Interviewer: A tyrosine sits on one strand of our target, a bacterial DNA methyltransferase, close to a hydrophobic patch. The binder is a 64-residue miniprotein.

The target sequence is: MTKLYNLKRQKQTRRRLRRDRTKAEAILWSRLRNRQLGYKFRRQYGIGKYVVDFCCPSVKLVVELDGGIHNSPEQAIKDRRRQKFLEDLGLRVKRYLNKDVASNLDDVLKDLFKVCKDLSVGEE

The starting binder is: DNPEDDELLDELIRILVRLIRRGAASPEVLRRLAEILKELYRREGFPPEAFDFVEDVIDEAERQ

Structure prediction before any mutation:
């Protein structure tokens, strides 16, 4: 009973996290699209073998949504390789928690705008 | 499919981007290298979006 219950809880957790990420992505895109922050964002943007949630190419900013769940050592290695690859290409990576996008959206947008502005000044 | 091939593709894209940004080769050579790399990615099964970033880097470099 305990083993079966724990496996069922893990499956339910993974399903919930996927739904939360999908919702957070839609919420954030609804506020990024059409240059609403003054910068052009693209969603599901391809950078070699990786697809990132959002990118603002003009300031070289990648935005990733994160569930905050601890992963296996193998997944942690893959995450570090992804991060290094993006940084080697001159991209800044900014991560926001799915729950912060859902519950603290105005703070996320203020932070994101400041990051974009700081990167614009640093570029020129 | 092969992790070692994936790492080689990652290294090739790093090299291409570095060459573009440094102006280390003529625009003609850089475009030919980009087309070769696009074909390698296509053969590995990556979608056209895999080159969104590279296309933007090339466009930026051409605007000087």
């Amino acid at each position: 009973m305990t083993k079966l219950y724990n496996l069922k809880r893990q499956k339910q957790t993974r399903r919930r996290l996927r739904r939360d990420r999908t919702k957070a992505e839609a919420i954030l895109w609804s506020r990024l699209r059409n240059r609403q922050l003054g910068y052009k964002f693209r969603r599901q943007y391809g950078i070699g073998k990786y697809v990132v949630d959002f990118c603002c190419p003009s300031v070289k900013l990648v935005v990733e949504l994160d569930g905050g769940i601890h992963n296996s050592p193998e997944q942690a290695i893959k995450d570090r390789r992804r991060q290094k690859f993006l940084e080697d290409l001159g991209l800044r990576v900014k991560r926001y928690l799915n729950k912060d996008v859902a519950s603290n959206l105005d703070d996320v947008l203020k932070d994101l705008f400041k990051v974009c502005k700081d990167l614009s000044v640093g570029e020129e | 499919d092969n992790p070692e091939d994936d790492e080689l593709l990652d290294e090739l894209i790093r090299i291409l981007v570095r060459l573009i940004r440094r102006g280390a080769a003529s625009p003609e050579v850089l475009r030919r290298l980009a087309e070769i790399l696009k074909e390698l990615y296509r053969r590995e099964g990556f979608p056209p979006e895999a080159f969104d970033f590279v296309e933007d880097v090339i466009d930026e470099a051409e605007r000087q």

How do they meet?

Designer: The binder's first helix lies against the target's Phe85 and Leu89, and its third meets the strand from Tyr45 to Gly48. All structures and binding changes here are computed, with nothing measured. Each step is compared with the reference, the best design so far.

Interviewer: What is the expected outcome of Phe51→Tyr?

Designer: Probably diminished binding. This third-helix residue has no steady target contact, yet the variant has no reliable pose. Contacts don't explain it, though the hydroxyl might disturb the binder's own packing.

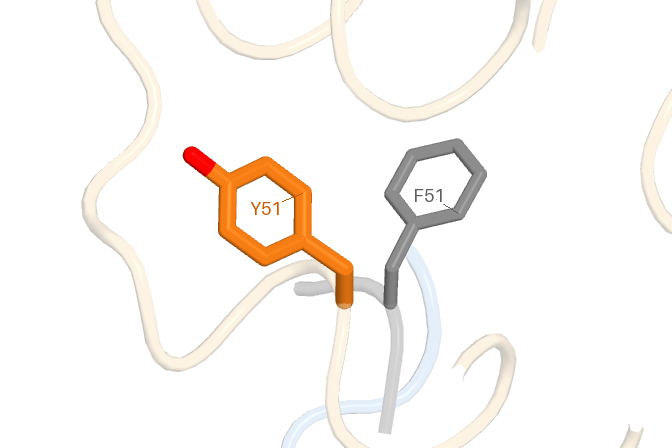
Phe51→Tyr, with the old side chain gray and the new one orange; target residues, blue in these close-ups, are too distant to appear. Throughout, dashed lines are the polar contacts of just the one model drawn; the text follows the consensus of the predictions, so the two can differ.

Interviewer: Does Phe53→Trp disrupt the association?

Designer: Yes, predicted association is disrupted. Also on the third helix, Phe53 nestles among the target's Tyr45, Ile47, Leu89 and Leu91, while its backbone hydrogen-bonds to the strand. Tryptophan cannot be placed with confidence, perhaps because its double ring is too large.

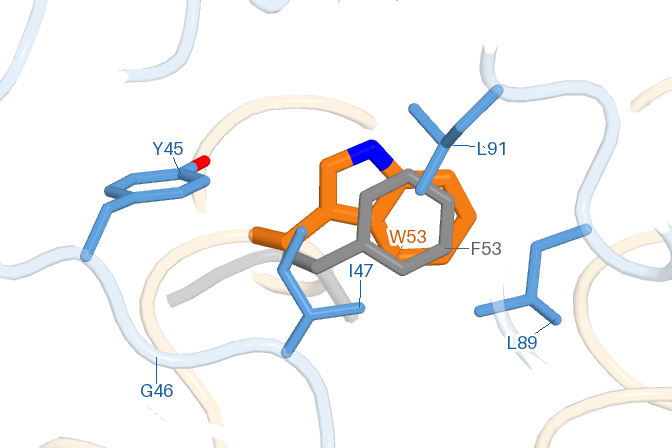
Phe53→Trp with target Tyr45, Ile47, Leu89 and Leu91.

Interviewer: Your verdict on Asp6→Lys: tighter, looser or the same?

Designer: About the same, as modelled. Asp6, on the first helix, touches the target's Lys49, while lysine finds no lasting partner. Binder Arg14 also leaves target Phe85. Neither contact seems essential.

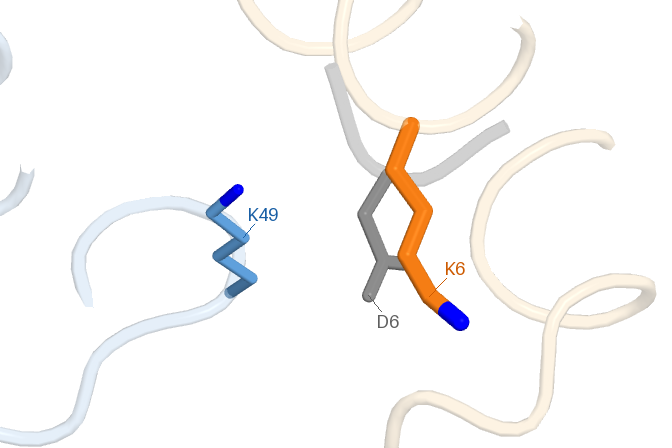
Asp6→Lys with target Lys49.

Interviewer: Does Ala50→Phe hurt binding?

Designer: Yes, it is predicted to hurt. Ala50, on the third helix, rests against the target's Gly48, and their backbones hydrogen-bond. Phenylalanine keeps that and adds contacts with target Ile47, Lys49 and Val51, though binder Asp6 loses Lys49. Bulk may be awkward where backbones come so close.

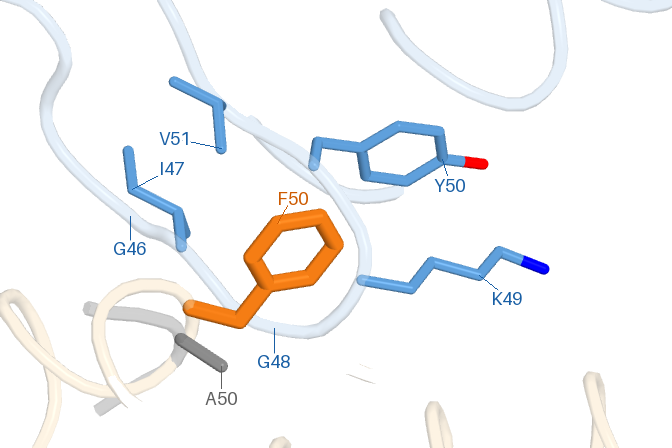
Ala50→Phe with the target stretch from Gly46 to Val51.

Interviewer: Is Ala50→Thr better, worse or a tie?

Designer: A predicted tie. Threonine gives up packing against target Gly48 but forms backbone bonds with it and Ile47. Binder Glu49 and Asp52 gain backbone bonds to target Gly46. A modest side chain apparently fits.

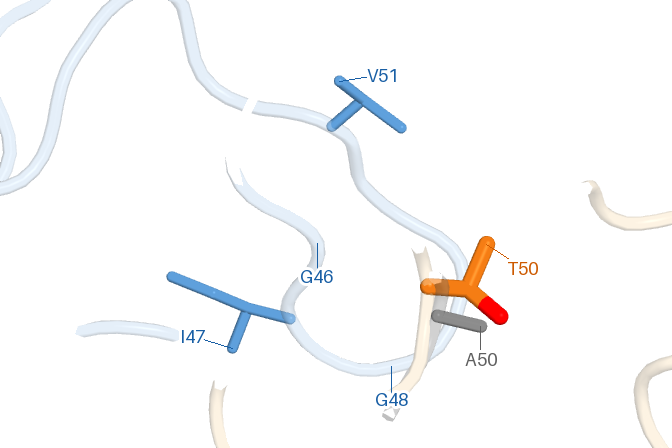
Ala50→Thr with target Gly46, Ile47, Gly48 and Val51.

Interviewer: What do you expect from Phe53→Asn?

Designer: Probably greatly diminished binding. No dependable pose emerges. A short, polar amide is presumably a poor replacement for a ring among the target's hydrophobic side chains.

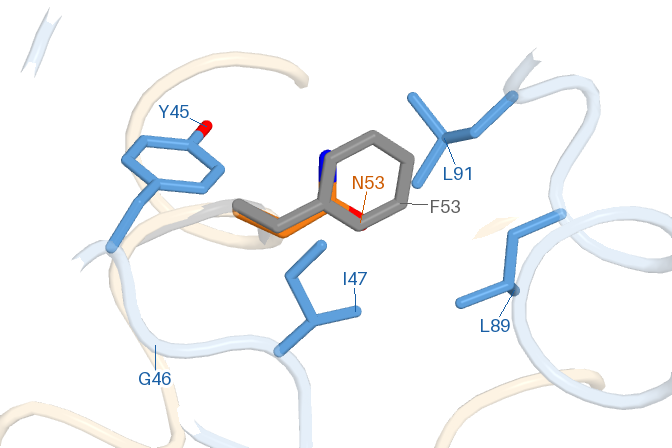
Phe53→Asn with target Tyr45, Ile47, Leu89 and Leu91.

Interviewer: Does Glu60→Asp disrupt the association?

Designer: No, predicted association is essentially unaffected. The shorter acid, on the third helix, loses a salt bridge with target Lys60 but also escapes the like charge of target Glu123. Those effects may cancel.

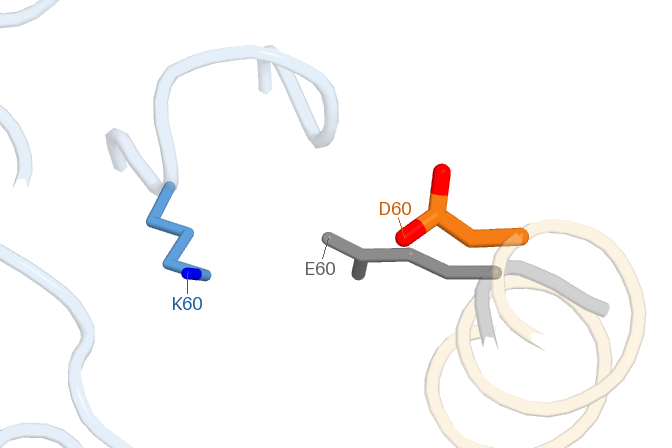
Binder Glu60→Asp with target Lys60.

Interviewer: Tighter, looser or the same with Asp52→His?

Designer: Looser, by prediction. Asp52, on the third helix, touches target Tyr45 and Gly46 and hydrogen-bonds to both. Histidine keeps only the packing against Tyr45. A new salt bridge from binder Asp6 to target Lys49 apparently cannot compensate.

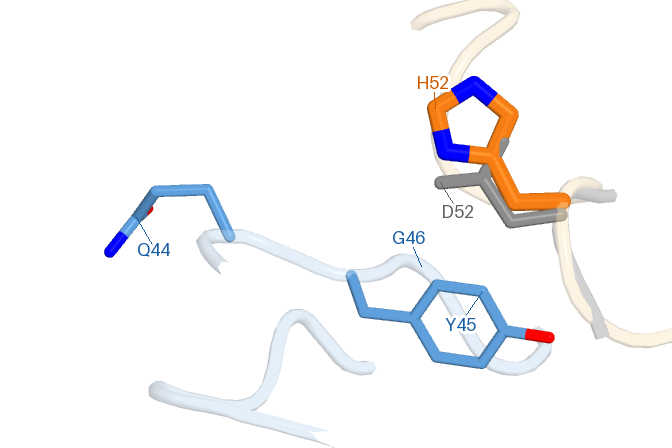
Asp52→His with target Gln44, Tyr45 and Gly46.

Interviewer: Does Asp52→Ile hurt?

Designer: Yes, predicted binding suffers badly. The pose becomes uncertain. Isoleucine's branched hydrocarbon cannot replace aspartate's side-chain bond to the target's Gly46 backbone, which may explain the loss.

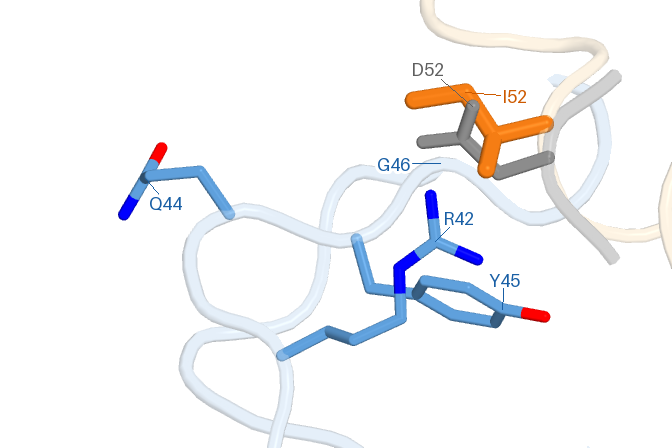
Asp52→Ile with target Arg42, Gln44, Tyr45 and Gly46.

Interviewer: How would you tag Arg14→Met, Ala50→Leu and Asp52→Gln together?

Designer: Worse, as computed. On the first helix, methionine trades arginine's salt bridge with target Asp88 for packing against Asp88 and Leu89, keeping Phe85. Leucine touches target Lys49 but loses the Gly48 backbone bond. Glutamine keeps the bond to target Gly46 but loses the one to Tyr45. No single substitution can be blamed.

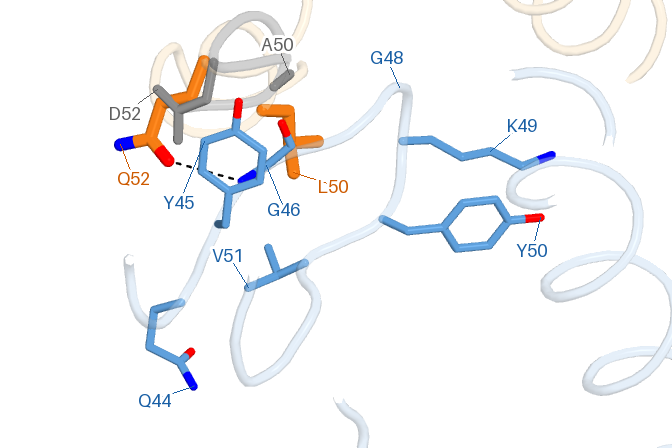
Ala50→Leu and Asp52→Gln with target Tyr45, Gly46, Gly48 and Lys49.

Interviewer: What is the outlook for the binder's Glu49→Lys?

Designer: Probably unchanged binding. Glutamate, in the loop before the third helix, only grazes target Gly46 and Ile47. Lysine hydrogen-bonds to the backbone of target Gln44, but neither that nor the reversed charge brings a net gain.

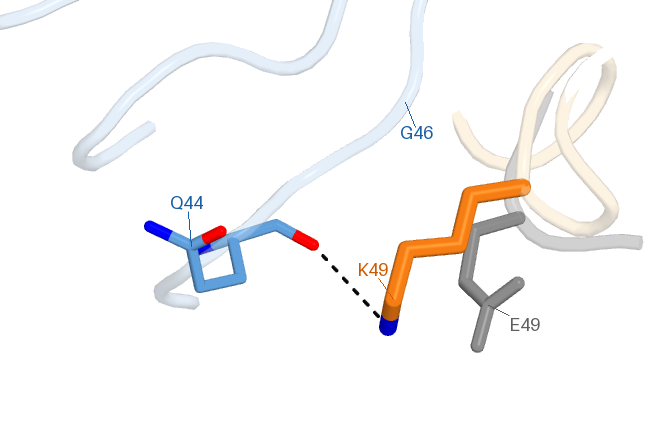
Binder Glu49→Lys with target Gln44 and Gly46.

Interviewer: Do Ile13→Gln, Tyr41→Phe and Asp56→Asn together disrupt the association?

Designer: Yes, severely, according to the prediction. No trustworthy pose remains. In the reference, first-helix Ile13 touches target Gly48 and Phe85, and second-helix Tyr41 has no steady contact. Third-helix Asp56 forms a salt bridge with target Arg42 and a hydrogen bond with Tyr45. Losing hydrophobic packing or that charge could matter, but the effects cannot be separated.

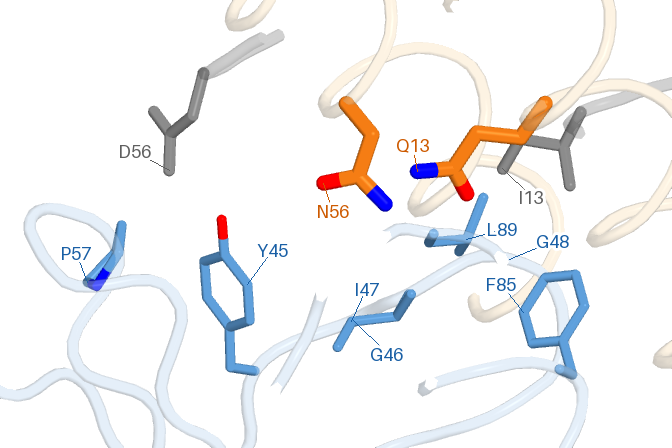
Asp56→Asn and Ile13→Gln laid onto the reference pose, with target Tyr45, Gly48, Pro57 and Phe85.

Interviewer: And your verdict on Ile13→Tyr?

Designer: Tighter, as modelled. Tyrosine keeps target Gly48 and Phe85, reaches Ile47 and Leu89, and hydrogen-bonds to Gly48's backbone. A ring with a polar tip seems to suit a hydrophobic patch bordered by backbone. Binder Arg14 gains contact with target Leu89 while losing its Asp88 salt bridge. This becomes the reference.

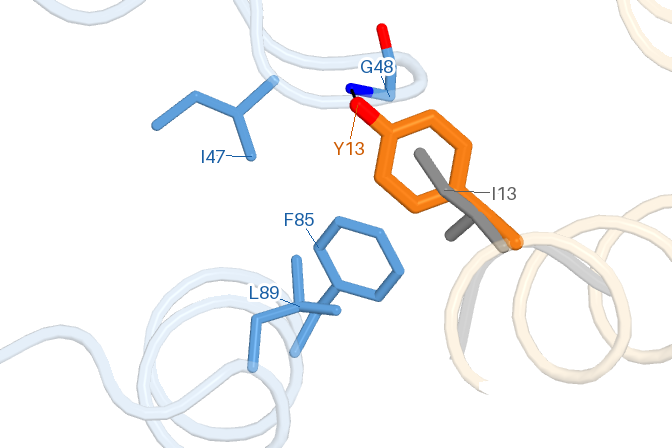
Ile13→Tyr with target Ile47, Gly48, Phe85 and Leu89.

Interviewer: Does Phe53→Tyr hurt binding?

Designer: Yes, in the prediction it does. The ring retains target Tyr45, Ile47 and Leu91 and the backbone bond to Gly46, but loses Leu89. The hydroxyl probably sits poorly in this greasy pocket.

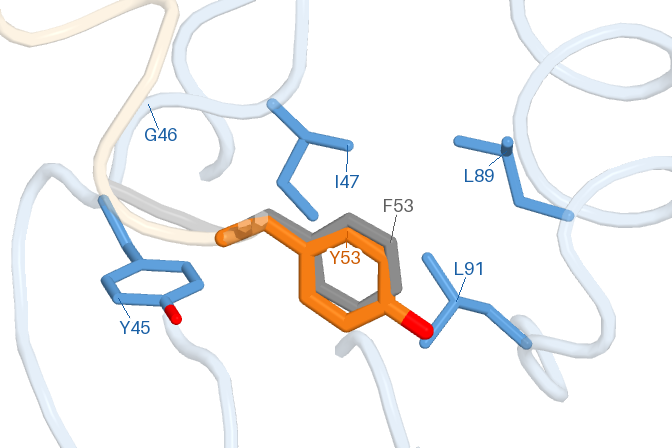
Phe53→Tyr with target Tyr45, Ile47, Leu89 and Leu91.

Interviewer: Better, worse or a tie for Phe53→Met?

Designer: Far worse, as computed. The binder has no convincing placement. Methionine is hydrophobic but flexible, so the pocket seems to need phenylalanine's flat shape too.

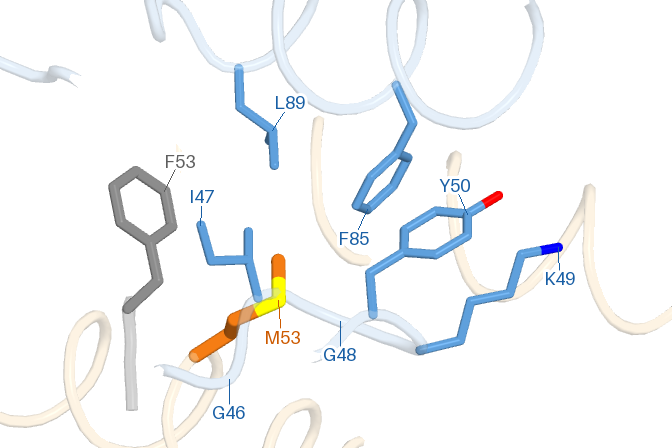
Phe53→Met laid onto the reference pose, with target Ile47, Phe85 and Leu89.

Interviewer: What is expected of Ala50→Tyr?

Designer: Probably much weaker binding. Tyrosine keeps the target Gly48 contacts, adds a backbone bond to Ile47, and spreads over target Lys49, Tyr50 and Val51. As with phenylalanine, extra contacts accompany a poorer result. The contacts don't show why, though crowding is plausible.

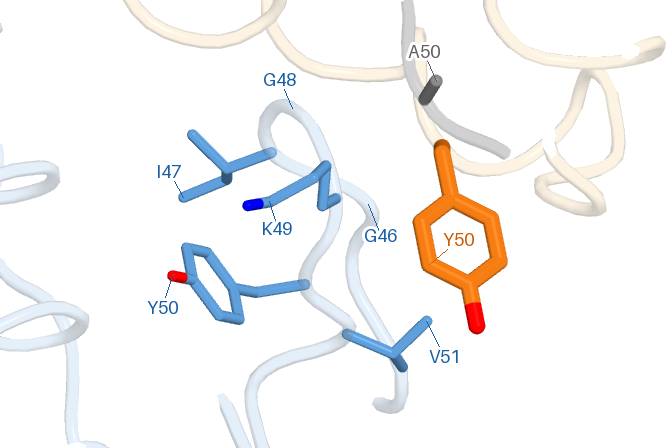
Binder Ala50→Tyr with the target stretch from Gly46 to Val51.

Interviewer: Does the binder's Glu49→Gln disrupt the association?

Designer: No, predicted association is strongly promoted. Where glutamate only brushes the target, glutamine settles against Gly46 and Val51. Since lysine brought no gain, removing the negative charge seems insufficient, and a neutral amide may simply lie more easily here. The small contact change doesn't fully explain so large a gain. This is the new reference.

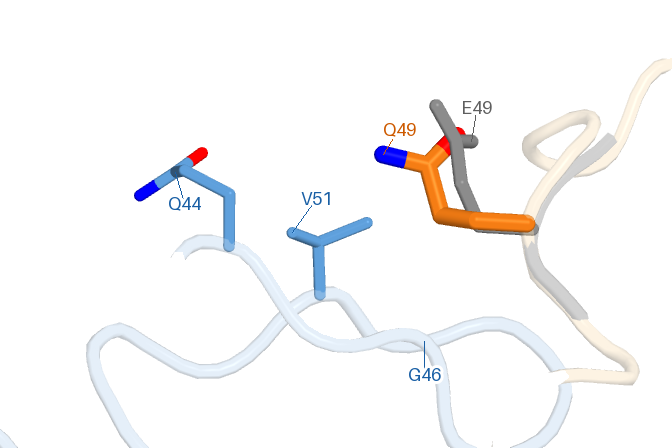
Binder Glu49→Gln with target Gln44, Gly46 and Val51.

Interviewer: Tighter, looser or the same with Asp52→Gly?

Designer: Much looser, by prediction. Glycine hardly reaches target Tyr45 and Gly46, and the hydrogen bond to Gly46 disappears, as does binder Glu60's salt bridge. Like histidine and isoleucine, it seems unable to reproduce aspartate's hold on the strand.

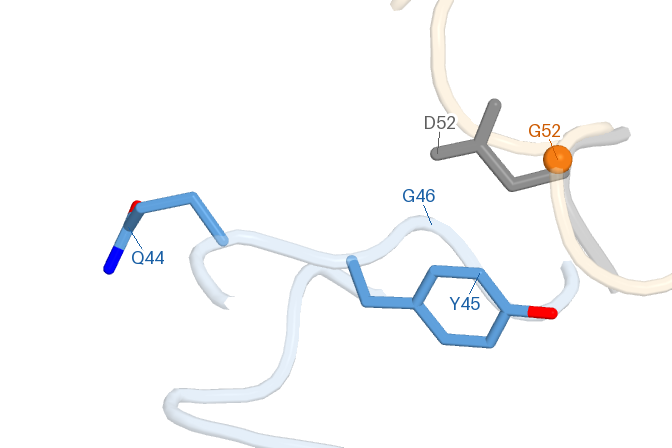
Asp52→Gly with target Gln44, Tyr45 and Gly46.

Interviewer: Do Asp10→Gly, Arg21→Glu and Arg32→Ala together hurt binding?

Designer: No, they are predicted to help. On the first helix, glycine gives up Asp10's salt bridge with target Lys49 and most of its contact with Phe85. Further along, Arg21 bonded to target Leu89's backbone but faced the like charge of target Lys60. Glutamate instead forms a salt bridge with that lysine, which binder Glu60 releases. Position 32, on the second helix, has no steady contact either way. The charge reversal is a plausible cause, but it isn't isolated. All three are kept.

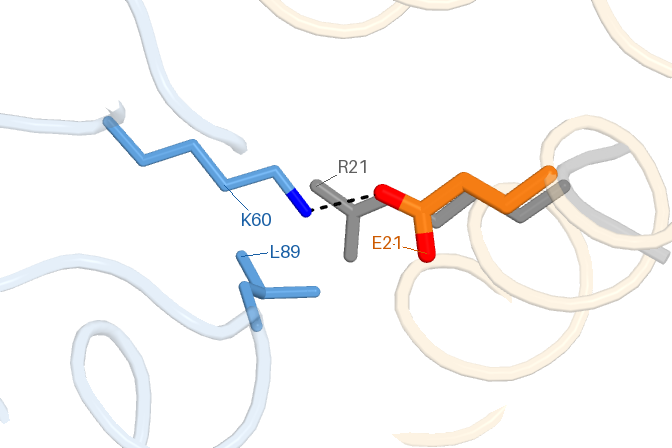
Arg21→Glu with target Lys60 and Leu89.

Interviewer: Which design is best overall?

Designer: That one, combining Asp10→Gly, Ile13→Tyr, Arg21→Glu, Arg32→Ala and Glu49→Gln. Its interface is confidently modelled, and its predicted binding is far better than at the start.

Its sequence is: DNPEDDELLGELYRILVRLIERGAASPEVLRALAEILKELYRREGFPPQAFDFVEDVIDEAERQ

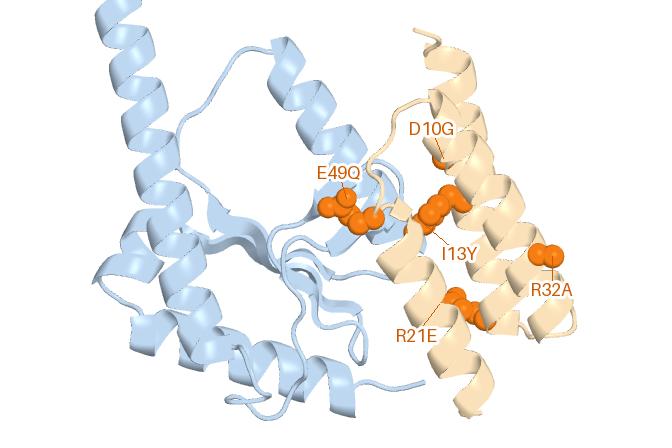
The final complex, with the target pale blue, the binder pale orange and side chains that differ from the start as orange spheres.

Interviewer: What does this target want from a binder?

Designer: The predictions favor two aromatic anchors: Phe53 among the target's Tyr45, Ile47, Leu89 and Leu91, and Tyr13 reaching from Phe85 to Gly48's backbone. Along the target's strand, they favor neutral Gln49, a small residue at binder position 50, and Asp52 bonded to target Gly46. The best design also pairs Asp56 with target Arg42 and Glu21 with target Lys60, though neither is tested alone.

They disfavor rings at binder position 50, a hydroxyl added to Phe51, and every replacement tried for Asp52 or Phe53. Binder positions 6 and 60 look more forgiving.